Biochemist: The target is an adhesin from Pseudomonadota, and the binder is an 85-residue minibinder.

Target sequence: MMAGILIPGKKIPDVGAVIVSDSVAFSAKQLDKKFKHAIDFDIVTTKKNPETLKQYETAIKSHLDDAATTENGTYGFVKDSKVFFNSNTNNAVVIDKSGEFITGFKVIPGTPQYDNYMKNGILR

Starting binder: QSELDKMVDELKKQGVSDEDAERFKEILKIKNPKKKIKEMEKLMKKLKEKGFKEEDGDPDFMLIYPFLSKNELAAFAGILKILFP

The two are predicted to dock like this:
């Protein structure tokens, strides 16, 4: 139904669509620092360079914009942060109160990190 | 200079003590993957207790990834997300 309504060269969201990733700031330093988690987003590489850093950023944006991703809880190391969690992948992306990307990684069922997040809403 | 020596030098440059950086090199020589990862976890916990938080000027432990097999890399990445999320 909706696939036939595209204006050439522009993306026009349907009514009710929210583009969360458009509101997030991705600093080069933070992406570089957190790239160690990129394997959780299926970026399986040991090489950190502009191309792979862009792949990680793109994967984070796709996670934030995924229909199954919900905002739940906070990251225990950053006050007033928001956690965007996807129950299909168990990936979590953390955005601070200023809208800056902080980190993104897979939360593994059976770990204290997962249990605390599910029970208390605190990812740490 | 070998690739392991370059990795050790880079860790020292990023603030890891000489002793701890050399310990990474020794652990990477361990042949048994389970023993290697167990020793790696002990070292990473020691470093976290010393106060490393992956803030400005703190080490990038992804530097270790090229020296690990596929299964070892998955295990070490798992250690990193628990200790240094």
């Amino acid at each position: 139904m909706m696939a036939g309504i595209l204006i050439p060269g522009k993306k026009i969201p349907d009514v009710g669509a929210v583009i969360v990733s458009d509101s997030v700031a991705f600093s080069a330093k933070q992406l570089d620092k957190k790239f160690k988690h990129a394997i959780d987003f299926d970026i399986v590489t040991t090489k950190k360079n502009p191309e792979t850093l862009k792949q990680y950023e793109t994967a984070i944006k796709s996670h934030l914009d995924d229909a199954a991703t919900t905002e739940n809880g906070t990251y225990g190391f950053v006050k007033d942060s928001k956690v965007f969690f996807n129950s299909n992948t168990n990936n979590a992306v953390v955005i601070d109160k200023s809208g800056e990307f902080i980190t993104g990684f897979k939360v593994i069922p059976g770990t204290p990190q997962y249990d605390n997040y599910m029970k208390n809403g605190i990812l740490r | 200079q070998s690739e392991l020596d370059k990795m050790v030098d880079e860790l020292k440059k990023q603030g890891v003590s000489d002793e701890d950086a050399e310990r990474f090199k020794e652990i990477l020589k361990i042949k048994n993957p389970k023993k290697k990862i167990k020793e790696m976890e002990k070292l990473m916990k020691k470093l976290k207790e010393k106060g490393f938080k992956e803030e400005d000027g703190d080490p990038d432990f992804m530097l270790i990834y090229p020296f690990l097999s596929k299964n070892e890399l998955a295990a070490f990445a798992g250690i990193l997300k628990i200790l240094f999320p």

What is the site like?

Structural biologist: It combines a lysine-rich helical stretch around target K36, a loop carrying T46 and K48, and an aromatic patch of Y75, F77 and F105. Every structure and outcome here is computed from a model's assessment of the interface, not measured.

Biochemist: What do the binder mutations E55S, M62E and A77M do?

Structural biologist: Computed binding falls sharply, and the model cannot place the binder reliably. M62, in helix 4, originally rests against target F35, K36, T46 and K48, while the other two only graze the target. A charge may suit that spot poorly, but the mutations aren't separated.

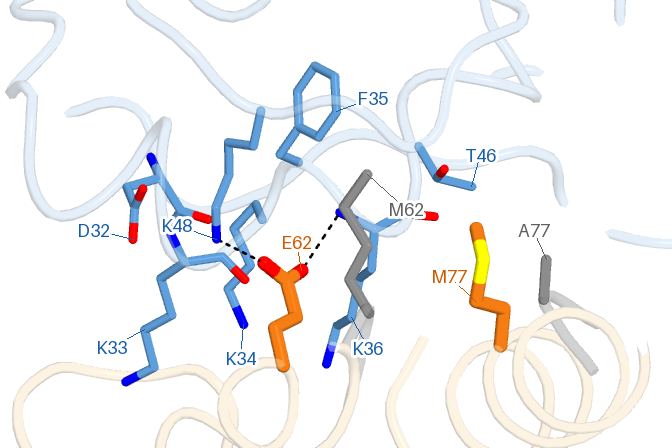
M62E and A77M with target F35, K36, T46 and K48; old side chains are gray, new ones orange and target residues blue. The close-ups each come from a single predicted structure, whose polar contacts are dashed; some don't hold up in repeat predictions, and the text doesn't count them.

Biochemist: And Q1M, M62T and P85Q?

Structural biologist: This variant ranks far worse, with no dependable pose. Q1 has no steady contact, but besides M62, the mutations replace the terminal proline, which lies against the target's aromatic patch.

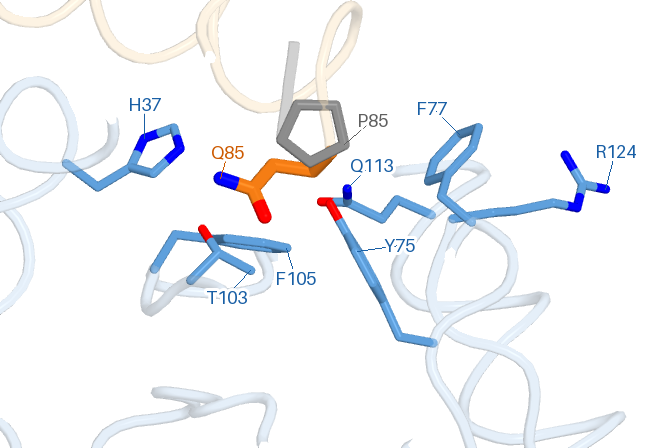
P85Q, overlaid on the parent's pose, with target Y75, F77 and F105.

Biochemist: What about K81S?

Structural biologist: Predicted affinity is much higher, and this becomes the parent sequence. In helix 5, lysine forms a salt bridge with target D40 and a hydrogen bond to the K106 backbone. Serine instead hydrogen-bonds to target H37 and D40, keeping the F105 and Q113 contacts. A small polar residue probably fits this spot more easily.

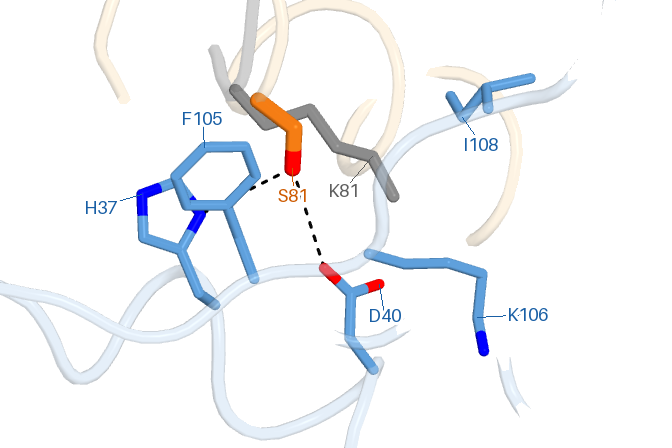
K81S with target H37, D40, F105 and K106.

Biochemist: How does L80E fare on that parent?

Structural biologist: It is far less likely to bind, by the model. Leucine, in helix 5, leans on target K36, whereas glutamate only brushes K36 and H37. Target K36 swaps its salt bridge from binder E54 to D58 and loses its packing with Y65, while binder S81 loses its bond to target Q113. Lysine's long hydrocarbon stem may need a nonpolar neighbor here.

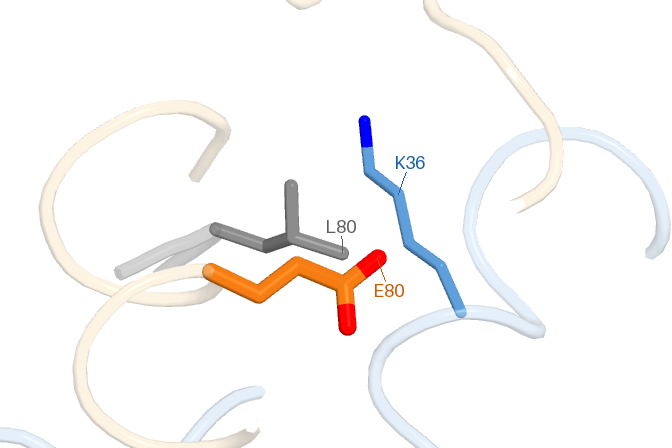
L80E with target K36.

Biochemist: Suppose L80P, F84V and P85N come together?

Structural biologist: Computed binding drops steeply, leaving no trustworthy pose. In the parent, the backbone of F84 and P85 hydrogen-bonds to target K34, K36, H37 and T103. Proline could distort helix 5 just before that tail, though any of the three may contribute.

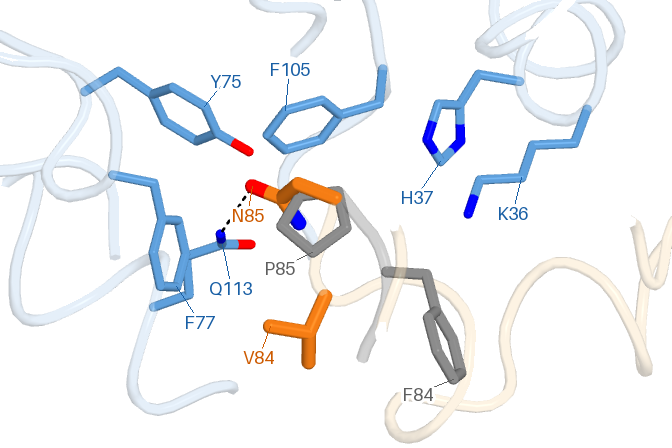
P85N and F84V with target K36, H37, Y75 and F77.

Biochemist: What does D58E do?

Structural biologist: It ranks better and is carried forward. The loop aspartate has no steady contact, while glutamate forms a salt bridge with target K36, plausibly helped by its extra carbon. The gain comes although binder E54 loses its bonds to target K33 and K36, and binder D56 its bridge to target K29.

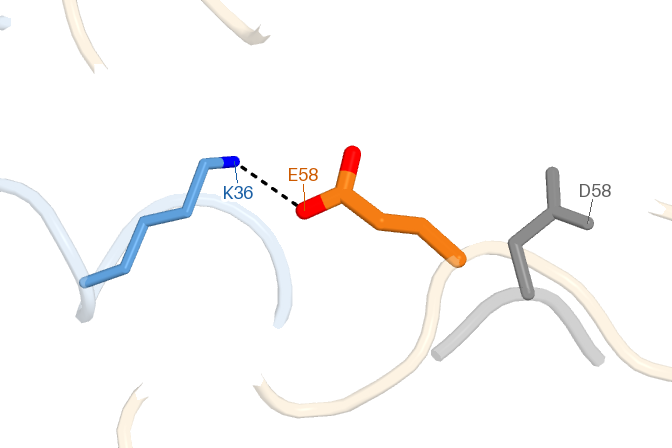
D58E with target K36.

Biochemist: And L80A?

Structural biologist: Predicted affinity is lower. Alanine only skims target K36 and H37, where leucine sits against K36. Together with L80E, this suggests the position needs nonpolar bulk.

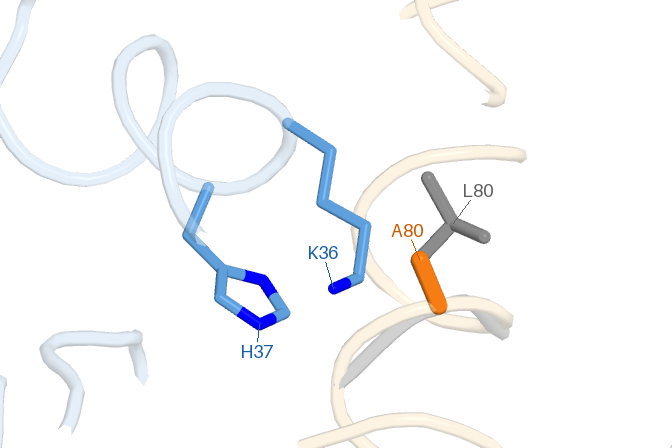
L80A with target K36 and H37.

Biochemist: What about M62T alone?

Structural biologist: The ranking is about the same, so methionine stays. Threonine still nestles against target F35 and K36, though no longer T46. That points toward P85Q in the earlier variant containing both, although the parent differs.

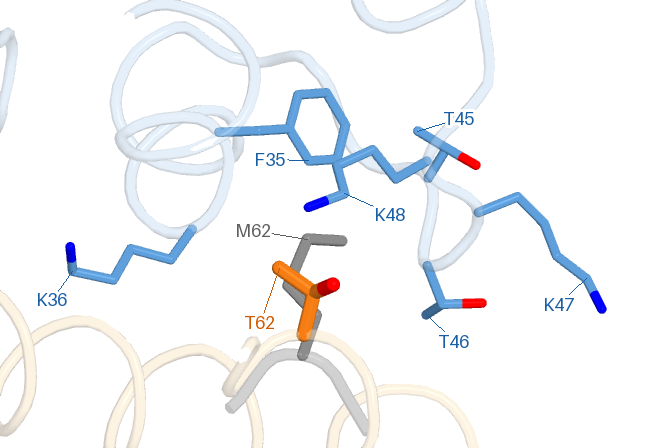
M62T with target F35, K36 and T46.

Biochemist: How about M62S, Y65T and G78Y?

Structural biologist: Computed binding goes far down. Serine keeps only target F35, threonine shifts position 65's hydrogen bond from the target's K36 backbone to that of T46, and the new tyrosine meets target I108. Binder S81 and P85 also lose contacts, so the combination may unseat the binder's end.

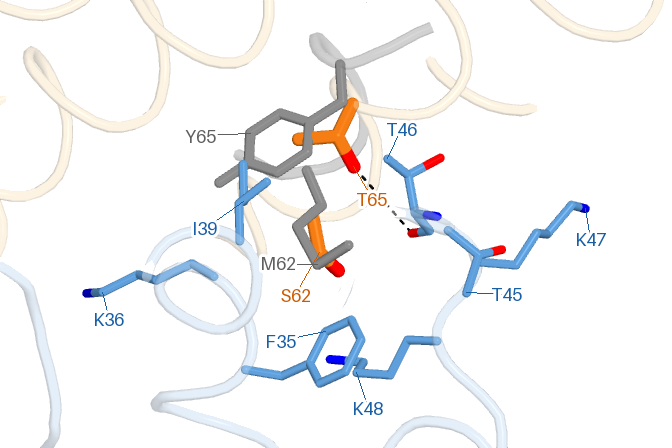
M62S and Y65T with target F35, K36 and T46.

Biochemist: And D9S, E58D and L63F?

Structural biologist: That variant ranks much worse, which the contacts don't explain. Binder positions 9 and 63 have no steady target contact before or after, and here aspartate keeps the bridge to target K36.

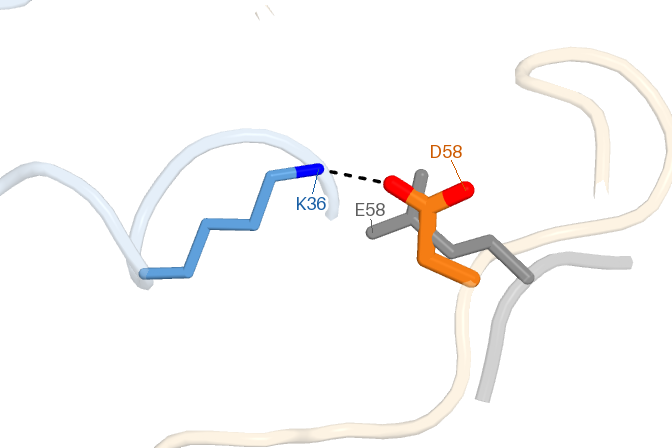
E58D with target K36.

Biochemist: What happens with E41V?

Structural biologist: Predicted affinity is essentially unchanged, and the mutation isn't kept. This helix 3 position makes no lasting target contact with either side chain.

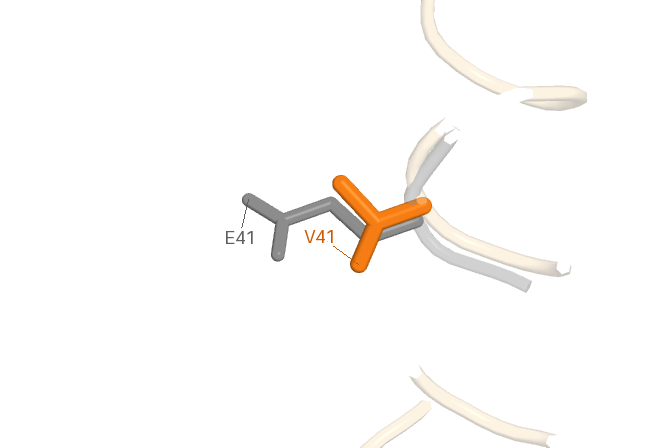
E41V, with no target residue near enough to draw.

Biochemist: What about E55K, L73Q and A74K?

Structural biologist: Computed binding goes up, and all three join the parent sequence. Loop position 55 has no steady contact either way. In helix 5, glutamine trades leucine's packing against target I39 for light contact with I39 and T46, and K74 newly grazes I39. These contacts don't account for the gain or single out a mutation.

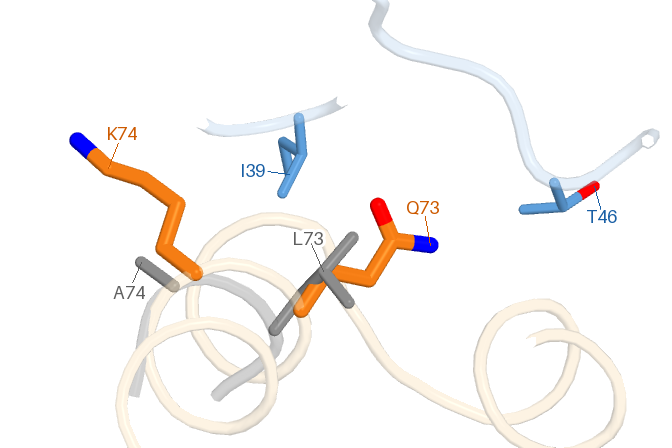
L73Q and A74K with target I39 and T46.

Biochemist: How do D60T, A77R and F84Y fare?

Structural biologist: The model finds binding much less likely and settles on no reliable pose. Threonine removes the charge that pairs loop residue D60 with target K48, arginine adds bulk beside target I39 and D40, and tyrosine alters the tail. Their separate effects are unknown.

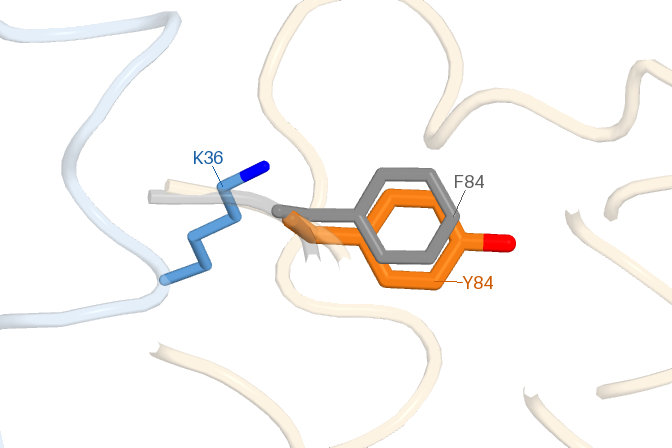
F84Y with target K36.

Biochemist: And P66N, S81F and P85S?

Structural biologist: Predicted affinity is far lower, and the binder's placement is uncertain. In the parent, P66 rests on target T46, S81 bonds to target D40, and P85 covers the aromatic patch. Phenylalanine lacks serine's hydroxyl and may crowd the site, but losing either proline could also matter.

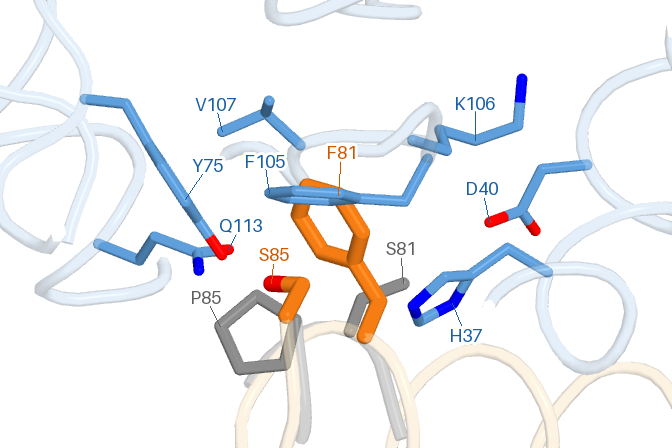
P85S and S81F, overlaid on the parent's pose, with target H37, D40, Y75 and F105.

Biochemist: What do M62T, S81R and P85Q give?

Structural biologist: A far worse ranking. Threonine again gives up target T46, which is tolerated alone. Arginine bridges to target D40, as lysine does, but loses the Q113 bond. Glutamine keeps the backbone bonds and adds a hydrogen bond to target Y75, yet loses F77. Binder I82 and F84 also shed contacts, while Y65 gains packing against target K36. The likelier causes are S81R, P85Q or both.

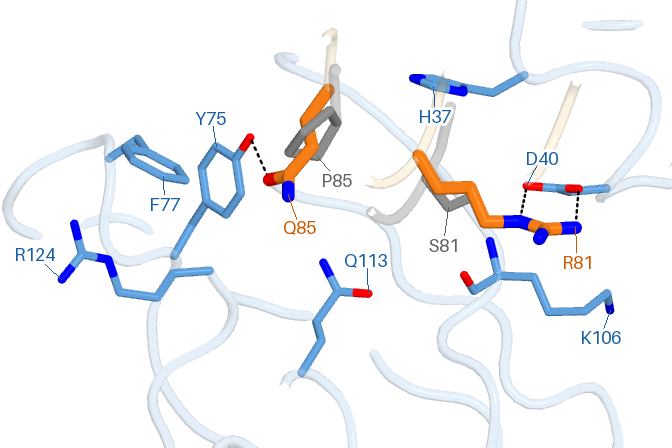
P85Q and S81R with target D40, Y75, F77 and Q113.

Biochemist: And I82V?

Structural biologist: Computed binding holds about level, so isoleucine stays. The shorter valine, in helix 5, hardly reaches target T111 and Q113, suggesting that isoleucine's closer fit there adds little.

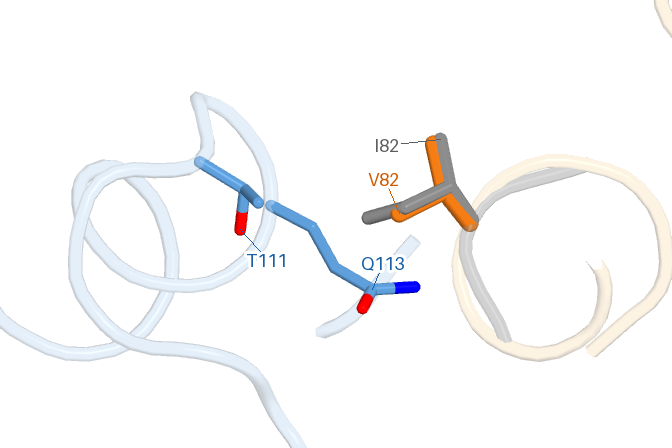
I82V with target T111 and Q113.

Biochemist: Which design ranks best overall?

Structural biologist: The one carrying E55K, D58E, L73Q, A74K and K81S. It ranks far better than the start, with a confidently predicted interface.

Final binder: QSELDKMVDELKKQGVSDEDAERFKEILKIKNPKKKIKEMEKLMKKLKEKGFKEKDGEPDFMLIYPFLSKNEQKAFAGILSILFP

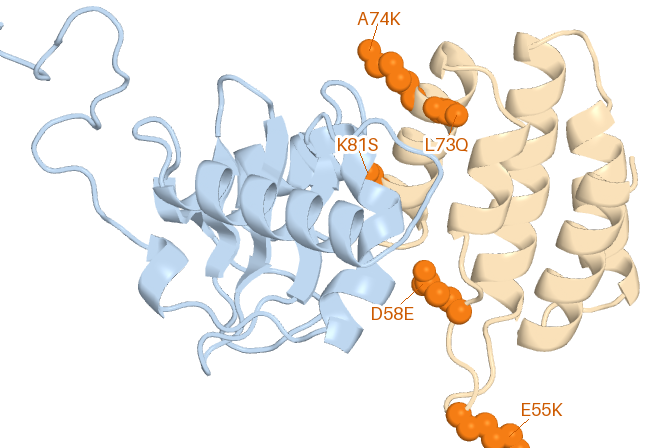
The final complex, with the target pale blue, the binder pale orange and side chains that differ from the start as orange spheres.

Biochemist: So what does this target want from a binder?

Structural biologist: From single mutations, the predictions favor a small hydrogen-bonding serine at binder position 81 facing target D40, plus two partners for target K36: glutamate at 58 for its charge and leucine at 80 for packing. Avoid lysine at 81, and alanine or glutamate at 80. An opposite charge nearby is evidently not enough without the right fit.

Less directly, the combined mutations favor keeping binder P85 against the aromatic patch, the tail's backbone hydrogen bonds, D60 opposite target K48, and Y65 and P66 against target T46. Every variant replacing P85 or putting a large residue back at 81 ranks far worse, though always alongside other mutations. By the model, binder position 62 accepts methionine or threonine, both touching target F35 and K36, and positions 41 and 82 tolerate valine.